# Reading a nanobody interface with a snail ubiquitin-like protein

The starting design is a 123-residue nanobody set against a ubiquitin-like domain-containing protein from Lymnaeoidea. All structures and effects described here come from computation, not experiment.

Target sequence: MMSGDAVRYCRIEFHCQINQRTISLHQADCGTLTRIMNLKKDLENVFGLPPDQQEWYIREIQLHNEQNLQYYGIKDNSGNRNPFKIFVKNR

Starting nanobody: QVQLVESGGGLVQAGGSLRLSCAASGSIGYTFYVGWYRQAPGKERELVAAIINDDNLFYADSVKGRFTISRDNAKNTVYLQMNSLKPEDTAVYYCNFEAGKSSDDSFDPQDYWGKGTPVTVSS

Here is the predicted structure of the unmutated complex.
Amino acid sequence: MMSGDAVRYCRIEFHCQINQRTISLHQADCGTLTRIMNLKKDLENVFGLPPDQQEWYIREIQLHNEQNLQYYGIKDNSGNRNPFKIFVKNR
Amino acid sequence: QVQLVESGGGLVQAGGSLRLSCAASGSIGYTFYVGWYRQAPGKERELVAAIINDDNLFYADSVKGRFTISRDNAKNTVYLQMNSLKPEDTAVYYCNFEAGKSSDDSFDPQDYWGKGTPVTVSS
Repeated sequence: MMSGDAVRYCRIEFHCQINQRTISLHQADCGTLTRIMNLKKDLENVFGLPPDQQEWYIREIQLHNEQNLQYYGIKDNSGNRNPFKIFVKNR
Repeated sequence: QVQLVESGGGLVQAGGSLRLSCAASGSIGYTFYVGWYRQAPGKERELVAAIINDDNLFYADSVKGRFTISRDNAKNTVYLQMNSLKPEDTAVYYCNFEAGKSSDDSFDPQDYWGKGTPVTVSS
């Protein structure tokens, strides 16, 4: 990738479960280098949860607010690749 | 179709080492996640170590600095090197792969689990 890669996005499928209820699915394009706290703020209305109530997971690994998606191996998935899956639950 | 076979478990004294292997029979495809889990008697299964999207390694706090996950893609095999073993590491260890048939396999990747290999660490 070129050095000017501030515009790197991945398609994420969020599996959101609030209070152990039915899982809702949401898709979004997320900046891979954007801090996860900022992504949570951008998606507050989508999940109906403020950022401090959103817990994000890849399998059993909790994603931390100060990191970005690239830190967790979620990279640009352009072409025919399918979305990466992130599980979201409330605190 | 694809089967995972763990090996390398057994009885070892505290402070000792074991190397667990998990070999996949057949083609495992495009791998999104590889993990080692363990379950001690009377406890819930817990994640020990994982490889996410090829290069990202994660470890439970209880094993950091002592355990190392690695893999050999040519052999479809994942390893868990366990050093400085403690009695608290006693458990049945399971490997898990989440993989698709191809790079464009989408929302329903296959989830493969081994049958487990017991590890007992005596004091």

Numbering runs sequentially along each chain and follows no antibody scheme. The nanobody's CDR2 loop lies across target Ile58, Ile61, Tyr72, Gly73 and Phe84, while its framework residues Tyr37 and Leu47 meet target Glu60. Tyr33 of CDR1 joins Asn96 and Glu98 of CDR3 around target Arg59, and more of CDR3 reaches target Asn82, Pro83 and Lys85.

Each design mutates the parent sequence, meaning the best nanobody so far, and is compared with it.

## CDR2 and the surface around target Gly73

The first design combines Asn53Ser, Asn56Ile and Asp104Glu. Asn53 hydrogen-bonds to the backbone of target Gly73 and touches Phe84, Asn56 rests on target Tyr72 and Gly73, and Asp104 makes a backbone hydrogen bond to target Asn82. With these mutations, binding is expected to decrease. No reliable pose emerges, so the cause is unclear.

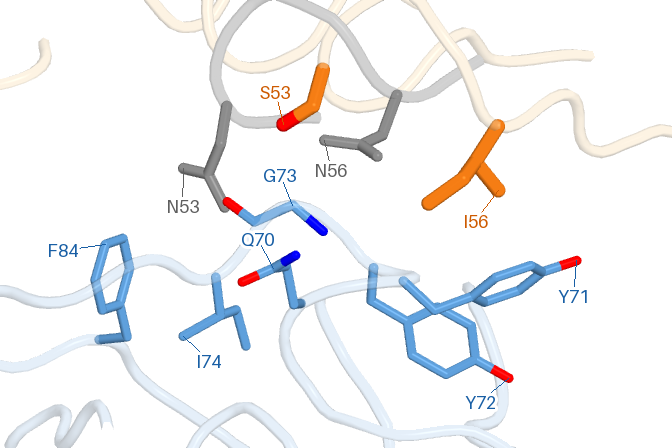
Asn56Ile and Asn53Ser near target Tyr72, Gly73 and Phe84, with old side chains gray, new ones orange and target residues blue. Here and below, any dashes link polar atoms that lie close in one sampled model; a bond that most other predictions lack is treated as absent in the text.

Asn56Gly and Asp104Ser revisit two of those contacts. The short version: likely much better binding. Both new residues only graze the target, and binder Phe58 leaves target Tyr72. However, binder Asp55 gains a salt bridge to target Lys75, and binder Tyr37 a hydrogen bond to target Arg59. Smaller residues may let the loops settle, though neither mutation is isolated. This becomes the parent sequence.

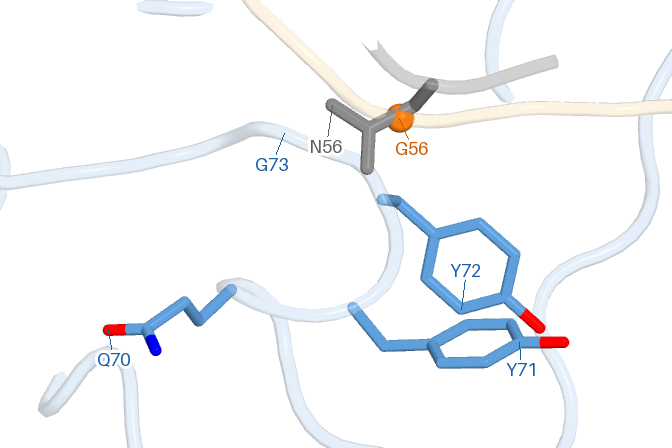
Asn56Gly beside target Tyr71, Tyr72 and Gly73.

Tyr33Phe, Asn53Pro and Asp111Asn alter a contact with target Arg59, packing on target Gly73 and Phe84, and a salt bridge to Arg59, respectively. The computed result is much weaker binding, with no dependable pose. Proline could distort CDR2, but the three effects cannot be separated.

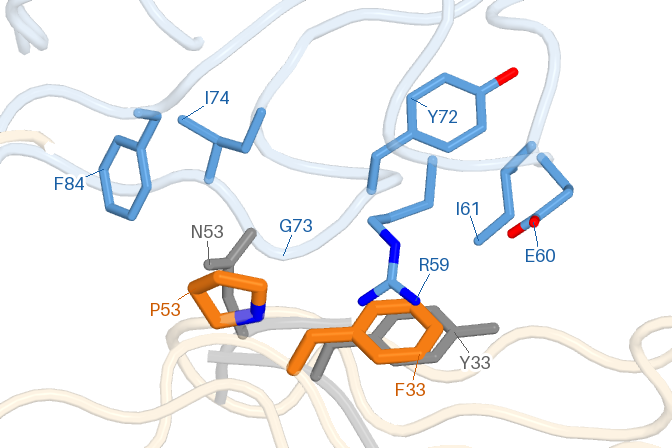
Asn53Pro and Tyr33Phe with target Arg59, Gly73 and Phe84.

Next come Asp54Gly, Asp55Val and Asp105Glu. Asp55 pairs with target Lys75, while Asp54 and Asp105 only brush target Gly73 and Asn82. Binding probably deteriorates. Gly54 has no stable contact, Val55 lies on target Gly73, and Glu105 makes a backbone hydrogen bond to target Asn82. The lost salt bridge is a plausible cost.

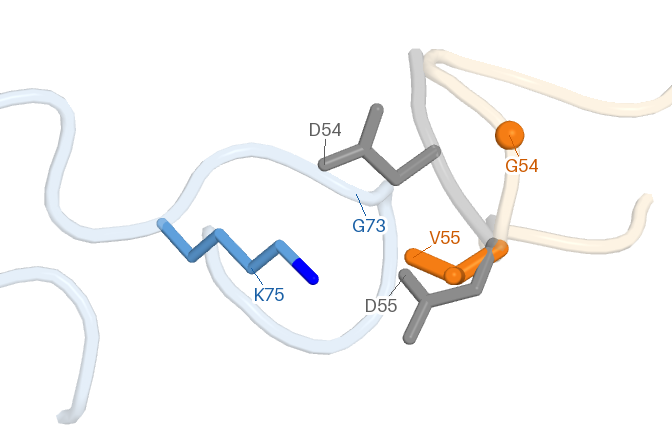
Asp55Val and Asp54Gly near target Gly73 and Lys75.

Asp55Leu alone tests that partner of target Lys75. It is predicted to make the nanobody a less potent binder. Leucine touches target Gly73 and Lys75, but nonpolar contact apparently cannot replace the charge pair.

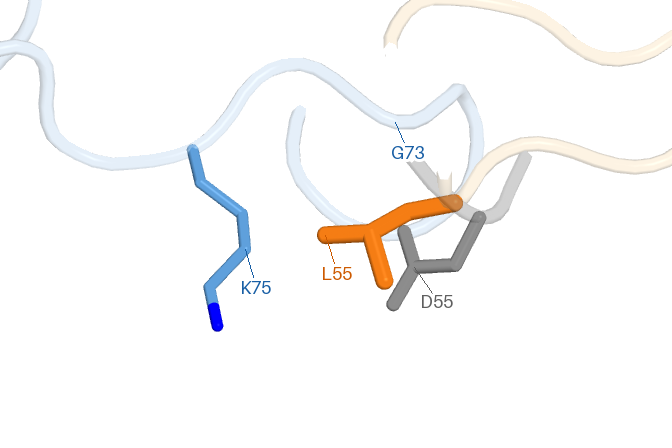
Asp55Leu beside target Gly73 and Lys75.

Ile52Val, Asp54Asn and Asp111Glu follow. Ile52 nestles against target Ile58, Ile61 and Tyr72, Asp54 skims target Gly73, and Asp111 pairs with target Arg59. Modelled affinity moves downward. Glu111 keeps the salt bridge, Asn54 makes no lasting contact, and Val52 reaches only target Ile58, suggesting that it underfills this hydrophobic patch.

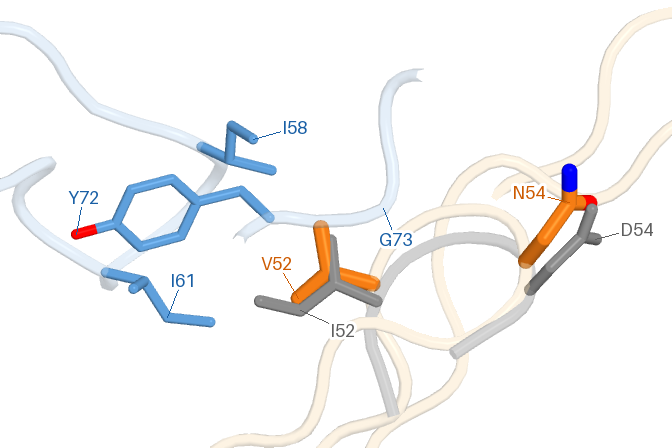
Ile52Val and Asp54Asn near target Ile58, Ile61, Tyr72 and Gly73.

## Around the target's basic side chains

Pro109Glu changes a CDR3 residue with no stable target contact. Binding is expected to stay about level. Glu109 forms a salt bridge with target Lys85, yet this brings no clear benefit, and the mutation is not kept.

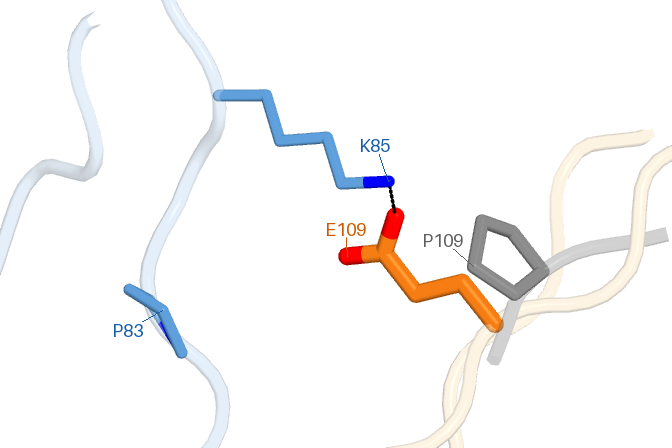
Pro109Glu near target Pro83 and Lys85.

Asp55Pro and Phe58Tyr change the partners of target Lys75 and Ile61. In short, binding is likely much worse. No trustworthy pose is found. Proline removes the charge and restricts the backbone, either of which could contribute.

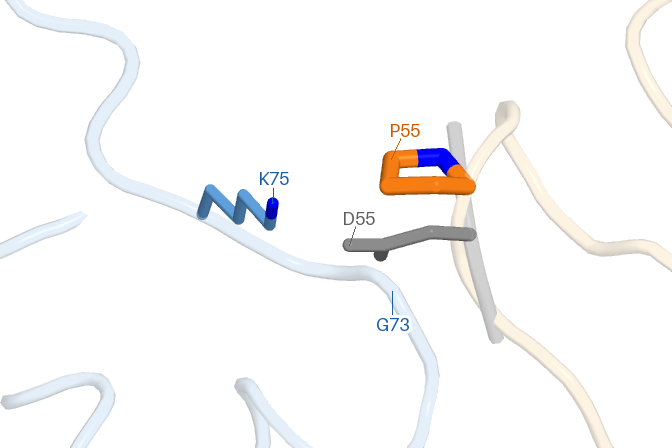
Asp55Pro beside target Gly73 and Lys75.

Asp111Ile replaces an acid that pairs with target Arg59. The computation gives tighter binding. Ile111 has no steady target contact, but binder Asp54 gains a backbone-to-backbone hydrogen bond with target Gly73, and binder Glu98 regains its salt bridge to target Lys85. Perhaps removing a competing acid frees Glu98 to serve both Arg59 and Lys85. This becomes the parent sequence.

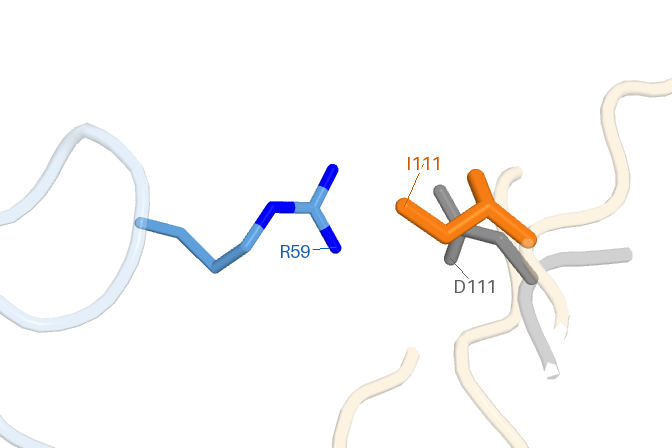
Asp111Ile with target Arg59.

Asp54Gly now comes with Phe58Met. In this parent, Asp54 bonds to target Gly73 and pairs with target Arg81, while Phe58 rests on target Ile61. Binding probably deteriorates sharply. The pose is uncertain, though losing both a charge and a ring could explain the drop.

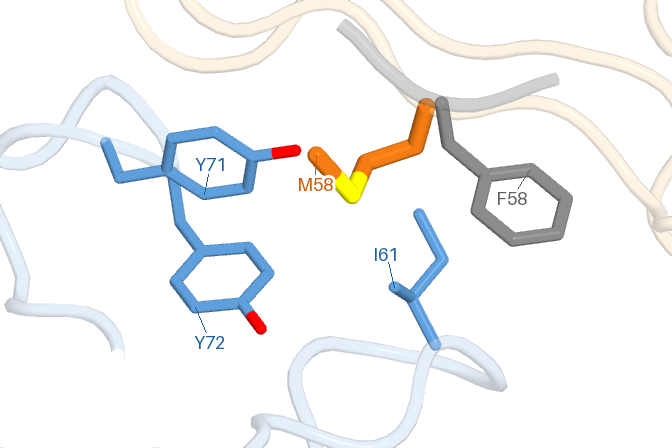
Phe58Met near target Ile61, Tyr71 and Tyr72.

Leu57Asn changes a residue with no regular target contact, and Glu98Asp shortens the acid bridging target Arg59 and Lys85. Together they are predicted to make binding less potent. Asn57 still has no partner, Asp98 holds only Arg59, and the pose shifts. Aspartate may be too short to span both charges.

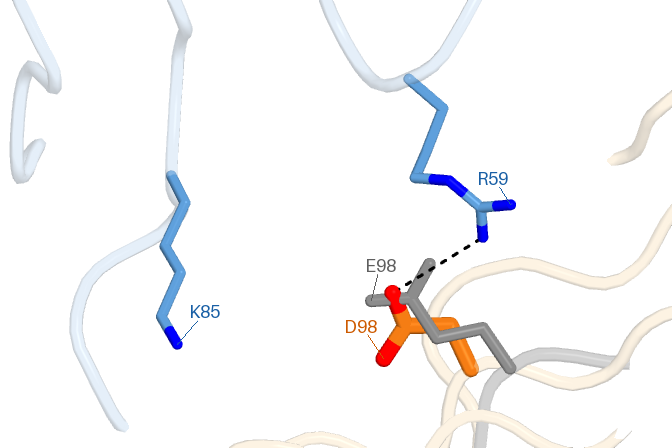
Glu98Asp with target Arg59 and Lys85.

Asp55Gln and Pro109Asp alter the salt bridge to target Lys75 and a glancing contact with target Lys85. Predicted affinity falls. Gln55 touches Lys75 without pairing charges, Asp109 has no stable contact, and binder Asp54 loses its bonds to target Gly73 and Arg81. Again, the charge at position 55 seems to matter.

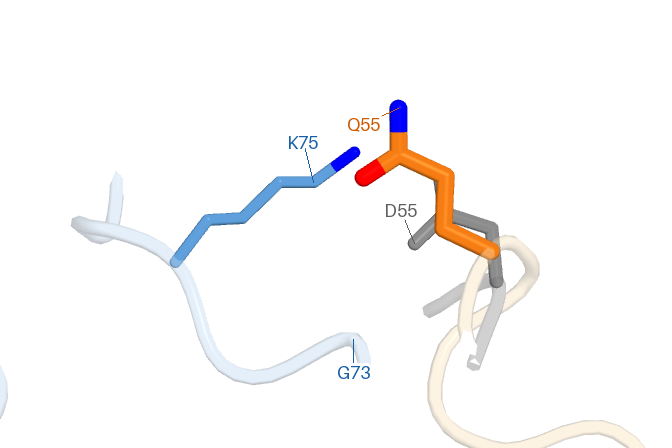
Asp55Gln beside target Gly73 and Lys75.

Asp55Glu and Phe58Tyr are conservative changes facing target Lys75 and Ile61. Binding is expected to decrease. Both contacts survive, but binder Tyr30 loses its hydrogen bond to target Arg81, and binder Asn53 switches its backbone partner from target Tyr72 to Gly73. The longer acid or the added hydroxyl may disturb the loop's fit.

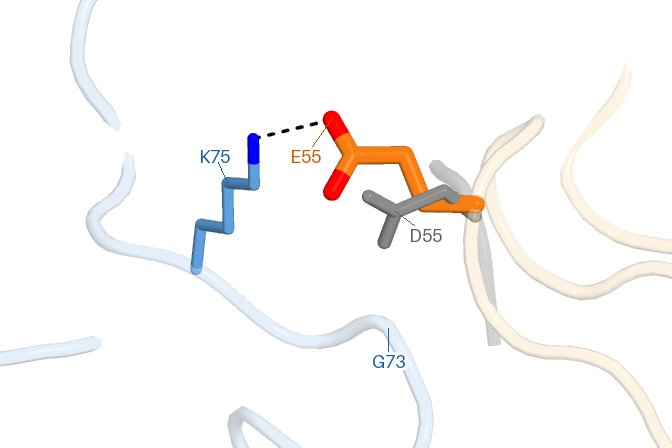
Asp55Glu beside target Gly73 and Lys75.

## The CDR3 edge and the hydrophobic patch

Phe58His and Phe107Tyr swap rings that lie on target Ile61 and on target Asn82 and Pro83, respectively. The short version: likely little change. Both new rings keep those contacts, suggesting some tolerance, although CDR2's hydrogen bonds rearrange. The parent sequence stays.

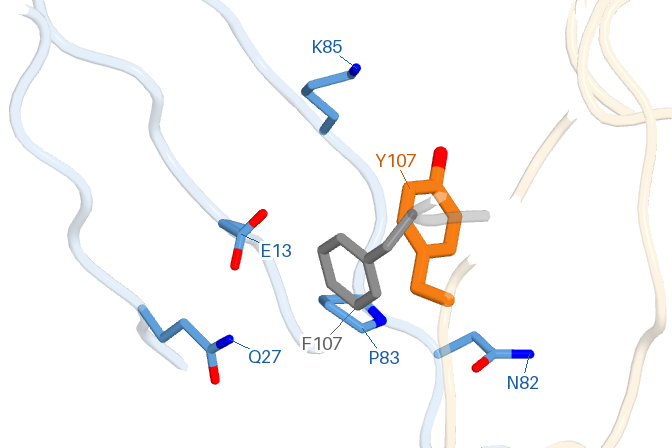
Phe107Tyr near target Asn82, Pro83 and Lys85.

Asp54Asn, Asn96His and Phe107Leu replace residues that engage target Gly73 and Arg81, Arg59, and Asn82 and Pro83, respectively. Computed binding is much weaker. Leu107 meets target Glu13, Pro83 and Lys85, but Asn54 and His96 lose their contacts, and binder Glu98 releases Lys85. The depleted polar network is the likely cost.

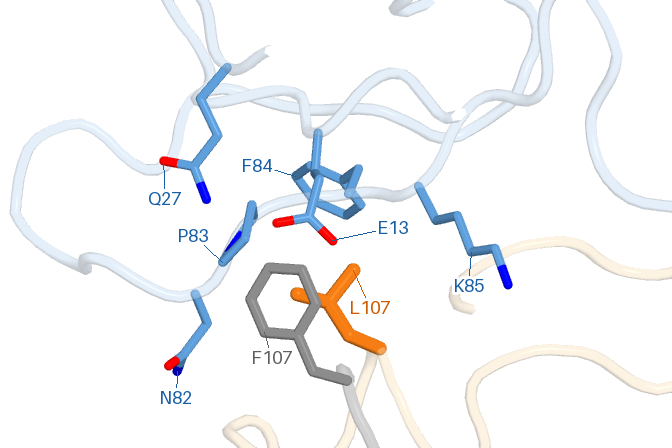
Phe107Leu near target Glu13, Pro83 and Lys85.

Tyr33Leu, Ile52His and Phe107Gln alter packing on target Arg59, Ile58 and Ile61, and Asn82 and Pro83, respectively. Binding probably suffers greatly. No convincing pose appears. Polar histidine may suit the isoleucine patch poorly, but it is not tested alone.

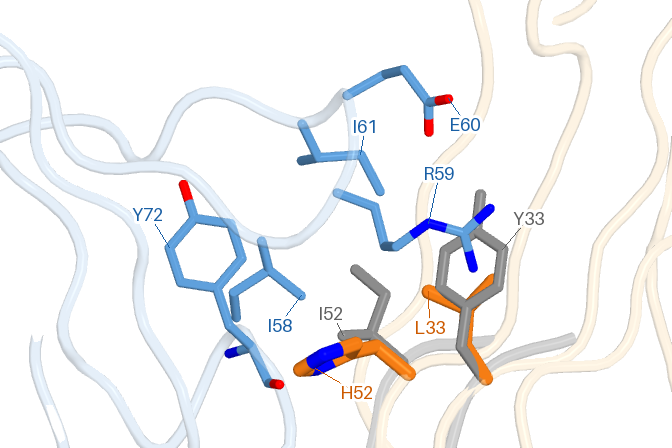
Ile52His and Tyr33Leu, laid onto the parent's pose, near target Ile58, Arg59 and Ile61.

Phe107Gly removes the ring from target Asn82 and Pro83 entirely. It is predicted to leave binding about as potent as before. Gly107 makes no steady contact, while binder Asp105 gains a backbone hydrogen bond to Asn82. The ring seems dispensable, but the parent sequence is unchanged.

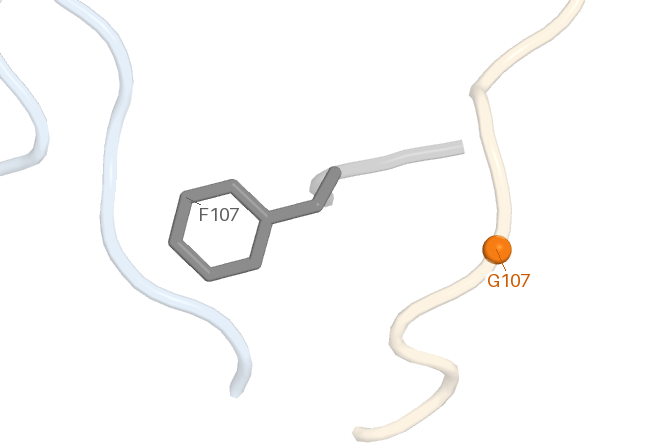
Phe107Gly, with the old binder laid onto the new pose and no target residue close enough to draw.

Ile52Tyr and Asn53Met change neighbours in CDR2. Ile52 sits on target Ile58 and Ile61, while Asn53 bonds to the backbone of target Tyr72 and touches Gly73 and Phe84. Modelled affinity drops steeply. The nanobody docks differently, with Tyr52 at target His15, Ile23 and Phe87, and Met53 at target Arg59 and Glu60. Tyrosine may be too bulky for the original site at position 52.

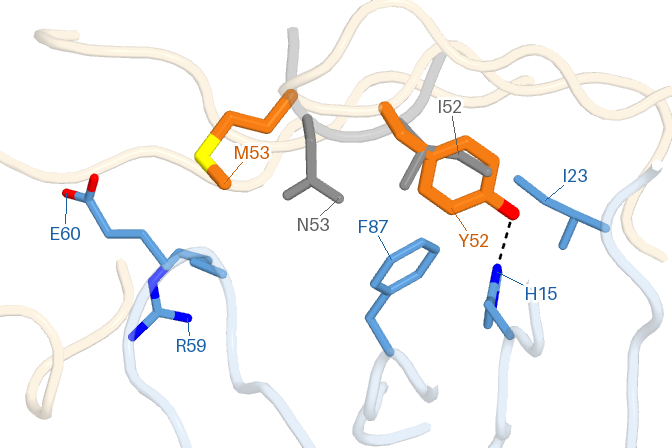
Ile52Tyr and Asn53Met with target His15, Ile23, Arg59, Glu60 and Phe87, the old binder laid onto the new pose.

Tyr30Glu, Asn53Tyr and Ser103Lys span all three CDRs. Tyr30 hydrogen-bonds to target Arg81, Asn53 sits as just described, and Ser103 grazes target Arg81 and Asn82. Binding is expected to increase. Glu30 forms a salt bridge with Arg81. Tyr53 fits against target Ile58, Gly73, Ile74 and Phe84 and hydrogen-bonds to the backbone of Lys85. Lys103 has no stable contact, and binder Phe32 now touches target Asn82. The charge pair and fuller packing plausibly both help, though neither is isolated. These mutations are kept.

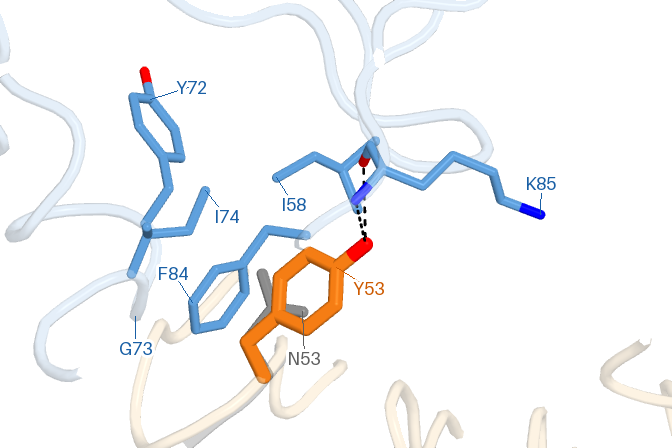
Asn53Tyr among target Ile58, Gly73, Ile74, Phe84 and Lys85.

## What the target asks of a binder

That design is the best overall, carrying Tyr30Glu, Asn53Tyr, Asn56Gly, Ser103Lys, Asp104Ser and Asp111Ile. Its interface is modelled with confidence, and it is predicted to bind far better than the start.

Final nanobody: QVQLVESGGGLVQAGGSLRLSCAASGSIGETFYVGWYRQAPGKERELVAAIIYDDGLFYADSVKGRFTISRDNAKNTVYLQMNSLKPEDTAVYYCNFEAGKSKSDSFDPQIYWGKGTPVTVSS

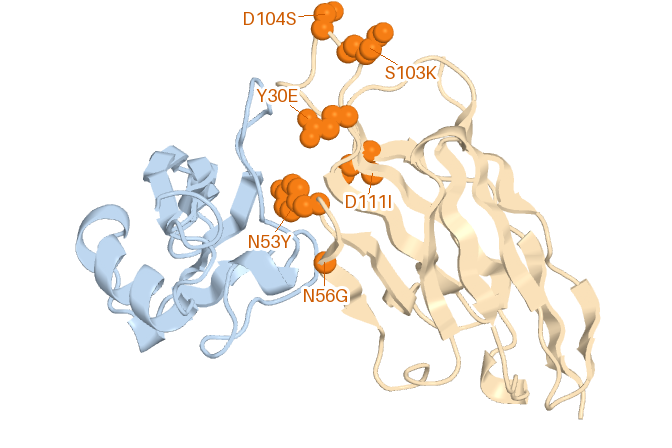
The whole final complex, with the target pale blue, the binder pale orange and side chains that differ from the start as orange spheres.

The predictions favor a hydrophobic centre ringed by well-placed acids. In the centre, binder Ile52 covers target Ile58 and Ile61, Tyr53 reaches target Ile74 and Phe84, and a ring at position 58 rests on Ile61. Around it, binder Glu30 and Asp54 meet target Arg81, Asp55 meets target Lys75, and Glu98 spans target Arg59 and Lys85. Binder Tyr33 and Asn96 also hold Arg59, and Tyr37 bonds to target Glu60. Small residues at binder positions 56 and 104 are favored as a pair, while 107 and 109 appear more forgiving.

The predictions discourage replacing Asp55 and, less directly because those mutations came in groups, resizing Ile52, neutralizing Asp54, shortening Glu98 or putting proline in CDR2. They also do not reward every salt bridge: an acid at binder position 109 adds little, and at 111 isoleucine is preferred to aspartate.